# Reading a nanobody interface against UPF0235 protein DRP63_05390

The target is UPF0235 protein DRP63_05390 from Planctomycetota bacterium: MVEIERTSDGAAIVPLLVRAGSRKTRVVGEKNGRLLVEVREKAEGERANNALIRLLAKTFRLPEDGVRIVNGLHSKRKRVLIRLAPTSVAEMLTDLIGQRE

The starting nanobody, numbered sequentially along the chain: QVQLVESGGGLVRPGGSLRLSCAASGSKFRFYSMGWYRQAPGKQRELVARIFGVVVTFYADSVKGRFTISRDNAKNAVYLQMNSLKPEDTAVYYCNAEQRGGGWVSYWGQGTQVTVSS

Nothing here was measured experimentally; all structures and binding effects are computational predictions.

## Candidate 1: R100H

Problem: Is predicted binding enhanced by R100H in the binder's CDR3?

Solution: No, it is essentially unaltered. Arginine forms a salt bridge with the target's D95, rests against E91 and hydrogen-bonds to its backbone. The histidine variant cannot be placed reliably, so the tie is unexplained. The starting design remains the template, our best design so far.

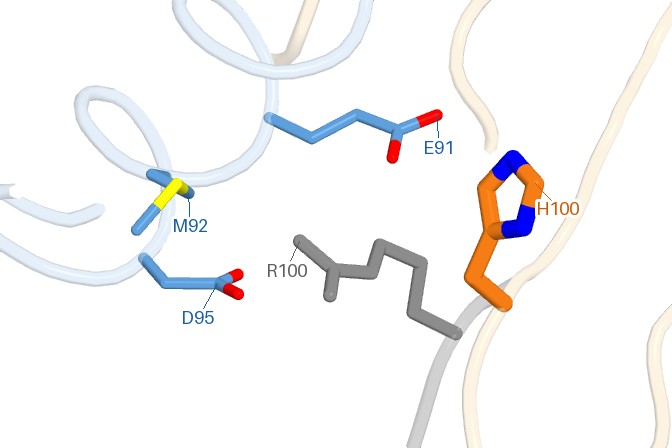
R100H near the target's E91 and D95, with the old side chain gray, the new one orange and target residues blue. Here and below, any dashes link polar atoms that lie close in one sampled model; some don't hold up in repeat predictions, and the text doesn't count them.

## Candidate 2: R100N

Problem: What would you expect from R100N at the same position?

Solution: Expect weaker binding, likely. Short, neutral asparagine cannot reproduce the salt bridge to the target's D95. Yet mostly neutral histidine was tolerated, so charge alone seems an incomplete explanation, and the new pose is too uncertain to say more.

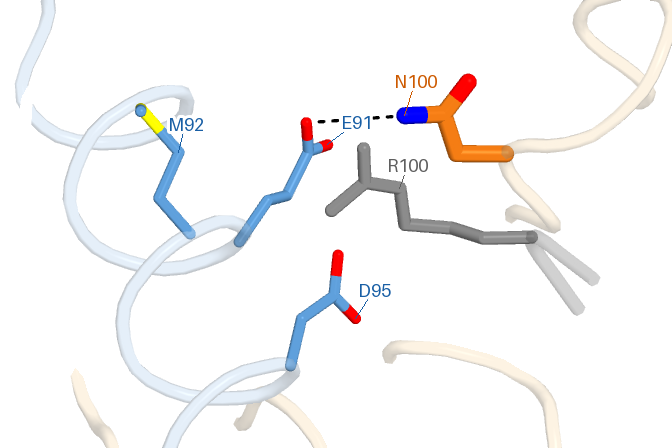
R100N with the target's E91, M92 and D95.

## Candidate 3: F31Y

Problem: If F31Y were made in CDR1, would predicted binding suffer?

Solution: No, it would hold steady. Phenylalanine has no consistent target contact, and tyrosine only grazes the target's Q99. The added hydroxyl probably has little to work with, and the template keeps F31.

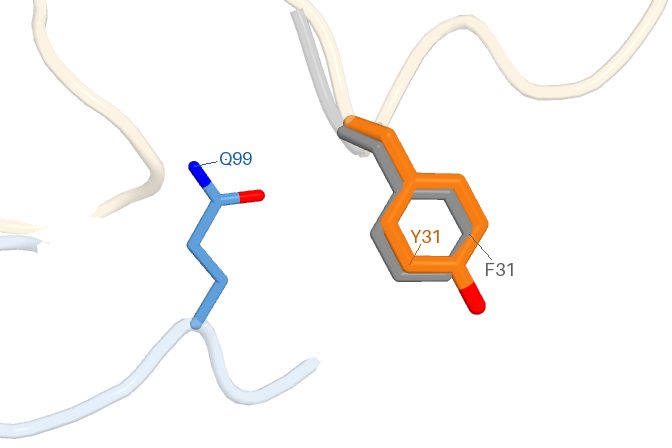
F31Y beside the target's Q99.

## Candidate 4: F58W

Problem: Does F58W in CDR2 enhance modelled binding?

Solution: No, it diminishes it. Phenylalanine lies against the target's R6, on a strand, and P86, in a helix. Tryptophan may be too bulky for that space, though the variant has no dependable pose to confirm it.

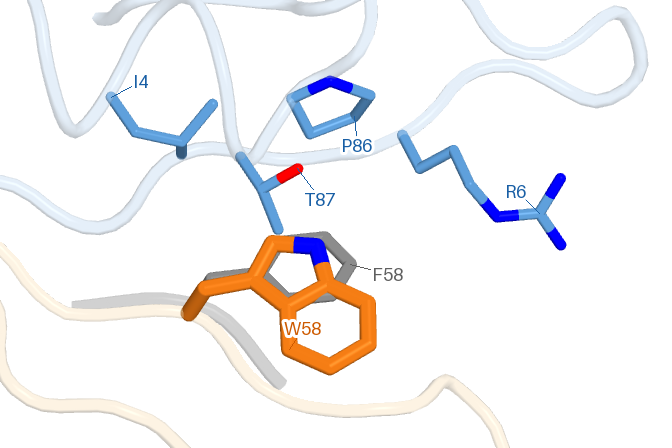
F58W among the target's I4, R6, P86 and T87.

## Candidate 5: V105I

Problem: What would you expect if V105I were applied to CDR3?

Solution: Expect roughly unchanged binding. Neither valine nor isoleucine holds a contact with the target. Elsewhere, the binder's F31 gains contact with the target's R100, without evident benefit. The template stays as it is.

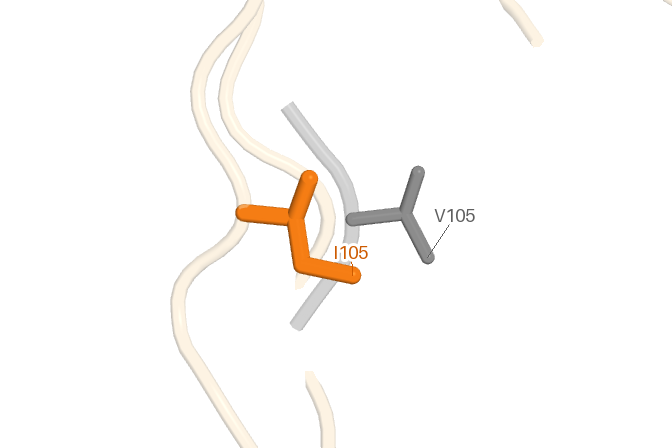
V105I, with no target residue close enough to be drawn.

## Candidate 6: V56W

Problem: Would V56W in CDR2 hurt predicted binding?

Solution: Yes, it would suffer. Valine nestles against the target's I4 and A90, a nonpolar patch where the N-terminal segment meets the helix. Tryptophan plausibly overfills it, although the variant's position on the target is uncertain.

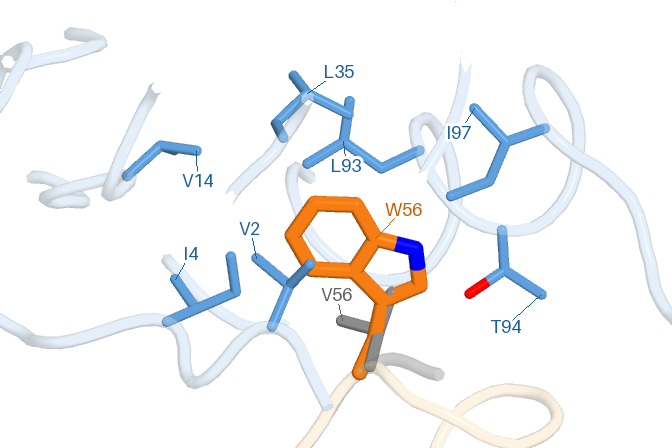
V56W laid onto the earlier design's pose, near the target's I4, L93, T94 and I97.

## Candidate 7: F58E

Problem: Is computed binding enhanced by F58E?

Solution: No, it is diminished. Glutamate could in principle pair with the target's R6, but no trustworthy pose emerges. The likely cost is replacing the nonpolar surface against R6 and P86 with a charge that prefers water.

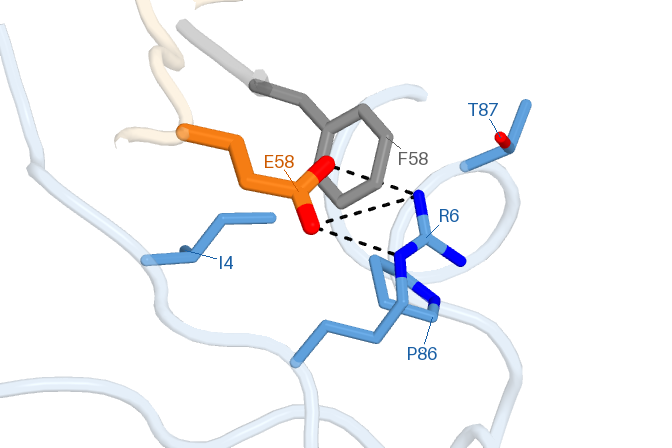
F58E near the target's R6, P86 and T87.

## Candidate 8: Y32Q/F58W

Problem: What would you expect from Y32Q in CDR1 together with F58W?

Solution: Expect weaker binding, likely. The binder's Y32 has no stable target contact, while F58 covers the target's R6 and P86. The variant's pose is unresolved. F58W is unfavorable alone, so the loss says little about glutamine.

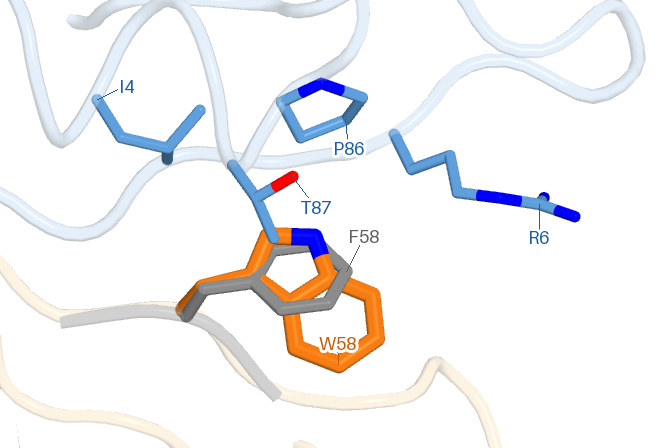
The F58W substitution of this pair, with the target's I4, R6, P86 and T87.

## Candidate 9: Y32K/V55P

Problem: If Y32K in CDR1 and V55P in CDR2 were made, would modelled binding suffer?

Solution: Yes, it would. Unlike Y32, the binder's V55 is engaged: it makes a backbone hydrogen bond with the target's V2 and touches E30 and I97. Proline could distort this stretch, but the pose is unreliable and the pair does not separate the two effects.

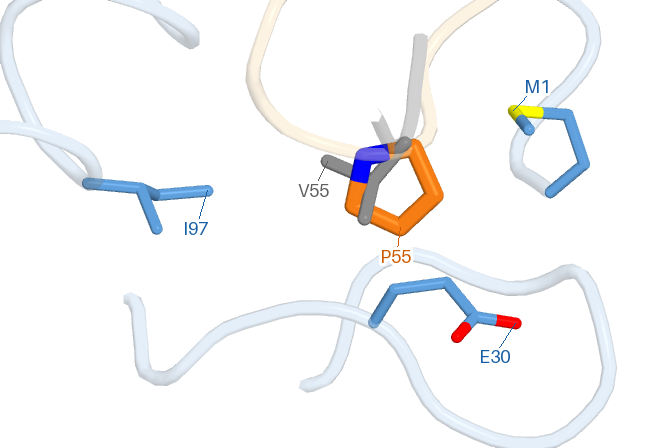
The V55P substitution of this pair, near the target's M1, E30 and I97.

## Candidate 10: F58I

Problem: Is predicted binding enhanced by the F58I variant?

Solution: Yes, greatly. Isoleucine keeps the contacts with the target's R6 and P86 and adds T87. The binder's V55 trades the target's E30 for T94, T57 gains M1, and K64 loses its packing against E5.

Given the tryptophan and glutamate results, a compact, branched hydrophobic side chain seems to let CDR2 settle better. This candidate becomes the template.

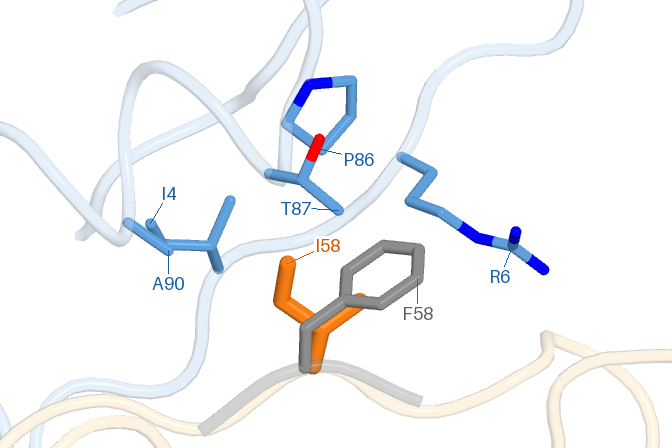
F58I among the target's R6, P86, T87 and A90.

## Candidate 11: V54N

Problem: What would you expect if V54N were applied to CDR2?

Solution: Expect stronger binding, probably. Valine only brushes the target's M1, Q99 and R100, and asparagine brushes just M1. These contacts do not explain the gain, though a polar residue may suit an exposed loop position. V54N joins F58I in the template.

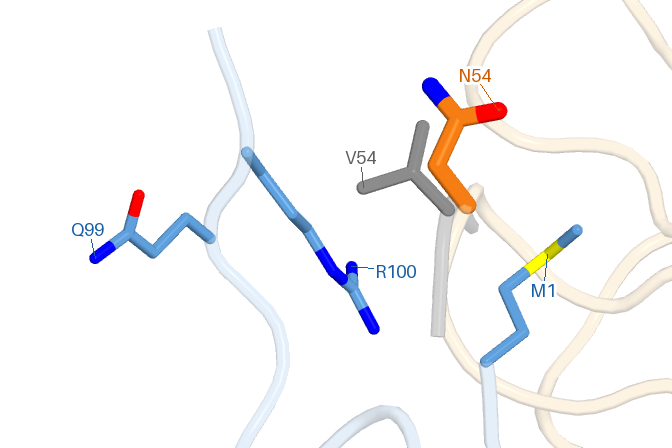
V54N near the target's M1, Q99 and R100.

## Candidate 12: F31L/R100F

Problem: Would predicted binding suffer from F31L/R100F in the binder?

Solution: Yes, it would. Position 31 stays out of steady contact. Phenylalanine at 100 keeps arginine's contact with the target's T94 but loses the D95 salt bridge. New contacts from the binder's R30, N54 and N73 to the target's E101 apparently do not compensate. The lost bridge may contribute, but histidine was tolerated here and F31L is not tested alone.

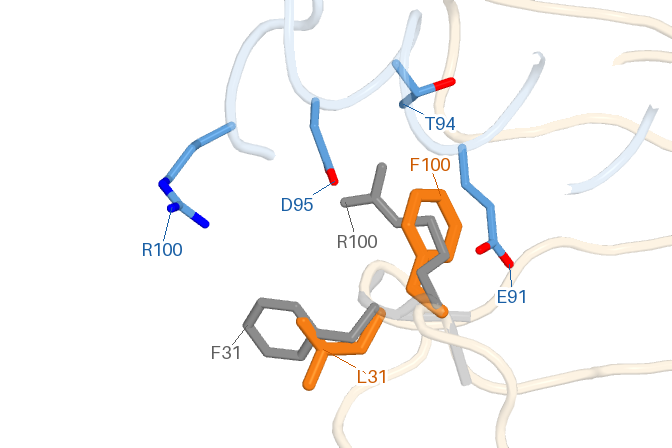
R100F and F31L with the target's E91, T94, D95 and R100.

## Candidate 13: G53S/Y59K

Problem: Does G53S/Y59K in CDR2 enhance computed binding?

Solution: No, it diminishes it. Lysine keeps tyrosine's contact with the target's E3 and adds a salt bridge. Serine skims the target's M1 and G98 as well as T94, which glycine already grazed.

Meanwhile the binder's V55, V56 and I58 lose the target's T94, I4 and R6 respectively, while V56 gains L93 and I58 gains A90. This shift may outweigh the new bridge, though neither substitution can be singled out.

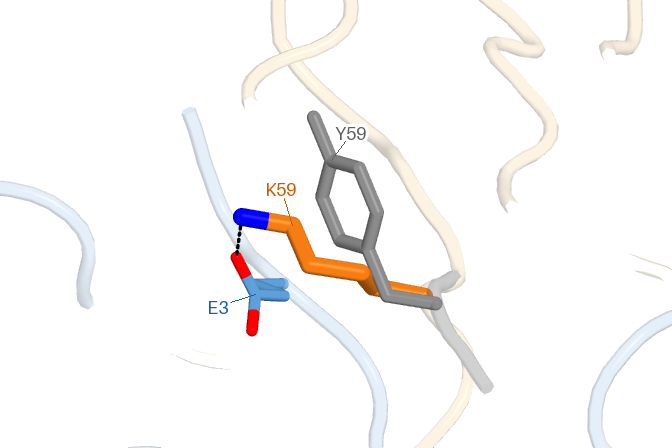
The Y59K substitution of this pair, beside the target's E3.

## Candidate 14: T57V/W104R

Problem: What would you expect from T57V in CDR2 with W104R in CDR3?

Solution: Expect stronger binding, probably. Valine preserves threonine's backbone hydrogen bonds with the target's V2 and I4 and its contact with M1, and adds E3. Tryptophan has no steady contact in the template, whereas arginine forms a salt bridge with the target's E91.

The binder's R100 also comes to rest against E91, although its E98 brings a like charge nearby. Either substitution could drive the gain, and both enter the template.

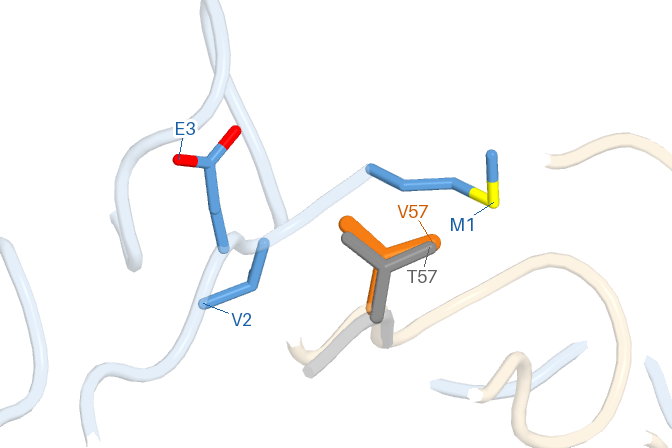
The T57V substitution of this pair, along the target's M1, V2 and E3.

## Candidate 15: F52L

Problem: If F52L were made in CDR2, would modelled binding suffer?

Solution: Yes, severely. Phenylalanine spans T87, A90 and E91 on the target's helix. Leucine keeps A90 and E91 but swaps T87 for T94. The binder's I58 picks up T87 and A90, while framework L47 loses the target's R6. The broad, flat ring probably covers this helix face in a way leucine cannot.

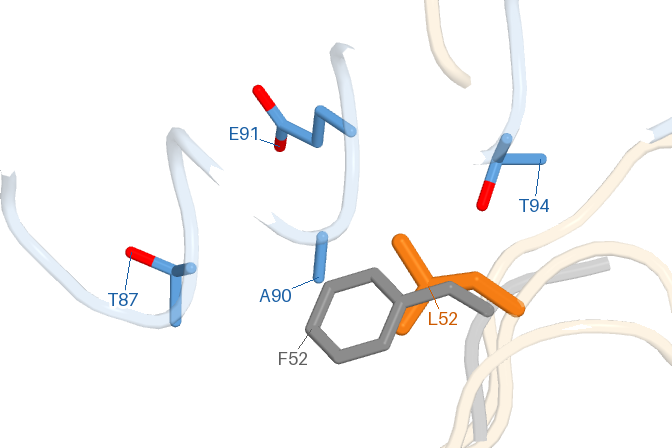
F52L against the target's T87, A90, E91 and T94.

## Candidate 16: N54K/V56N

Problem: Is predicted binding enhanced by N54K/V56N?

Solution: No, it is sharply diminished, and no credible pose is found. The binder's N54 has only a glancing contact with the target's M1, while V56 sits against I4 and A90. A polar amide in that nonpolar patch is the likelier cause, but lysine may contribute.

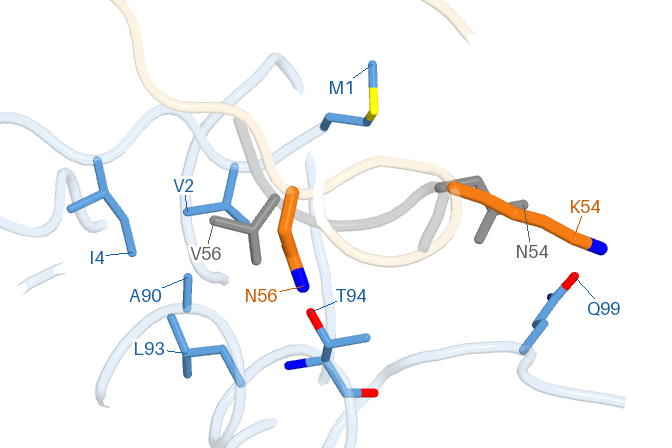
V56N and N54K laid onto the earlier design's pose, near the target's M1, I4, A90 and Q99.

## Candidate 17: V55P

Problem: What would you expect from V55P alone on the current template?

Solution: Expect much weaker binding. Proline retains the backbone hydrogen bond with the target's V2 and the contact with I97, but exchanges T94 and G98 for M1 and E30. The binder's I58 gains T87, while L47 loses R6 and K64 loses its salt bridge to E5. The rigid ring may reseat CDR2, disturbing contacts well beyond it.

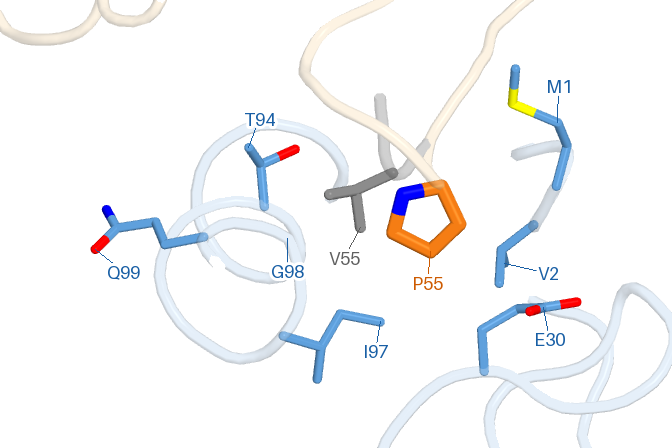
V55P near the target's M1, V2, E30, T94 and I97.

## What this target wants

The best design carries V54N/T57V/F58I/W104R. It is predicted to bind far better than the start, with a confidently modelled interface.

Its sequence is: QVQLVESGGGLVRPGGSLRLSCAASGSKFRFYSMGWYRQAPGKQRELVARIFGNVVVIYADSVKGRFTISRDNAKNAVYLQMNSLKPEDTAVYYCNAEQRGGGRVSYWGQGTQVTVSS

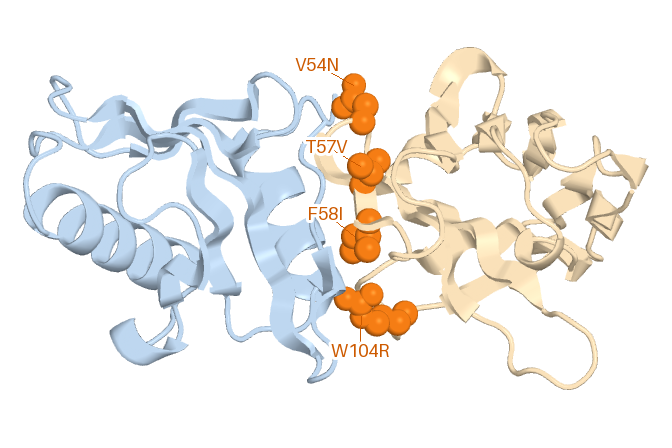
The final complex, with the target pale blue, the binder pale orange and side chains that differ from the start as orange spheres.

The predictions favor an interface carried by CDR2. The backbone of the binder's V55 and V57 pairs with the target's V2 and I4, while I51 and Y59 rest against M1 and E3. Side chains need to fit closely: an aromatic ring at 52 on the target's helix, valine at 55 by T94 and I97, a small hydrophobe at 56 against I4 and A90, and isoleucine at 58 against R6 and P86. Peripheral position 54 prefers asparagine to valine.

Around this core, the favored design meets acidic target residues with positive charges: the binder's K64 with E5, R100 with D95 and R104 with E91. The benefit of R104 is seen only together with V57, and a new salt bridge does not guarantee a predicted gain.

The predictions argue against leucine at 52, proline at 55, tryptophan at 56 or 58, glutamate at 58, asparagine at 100 and probably a polar residue at 56. Conservative substitutions at 31 and 105, outside the core, make little predicted difference.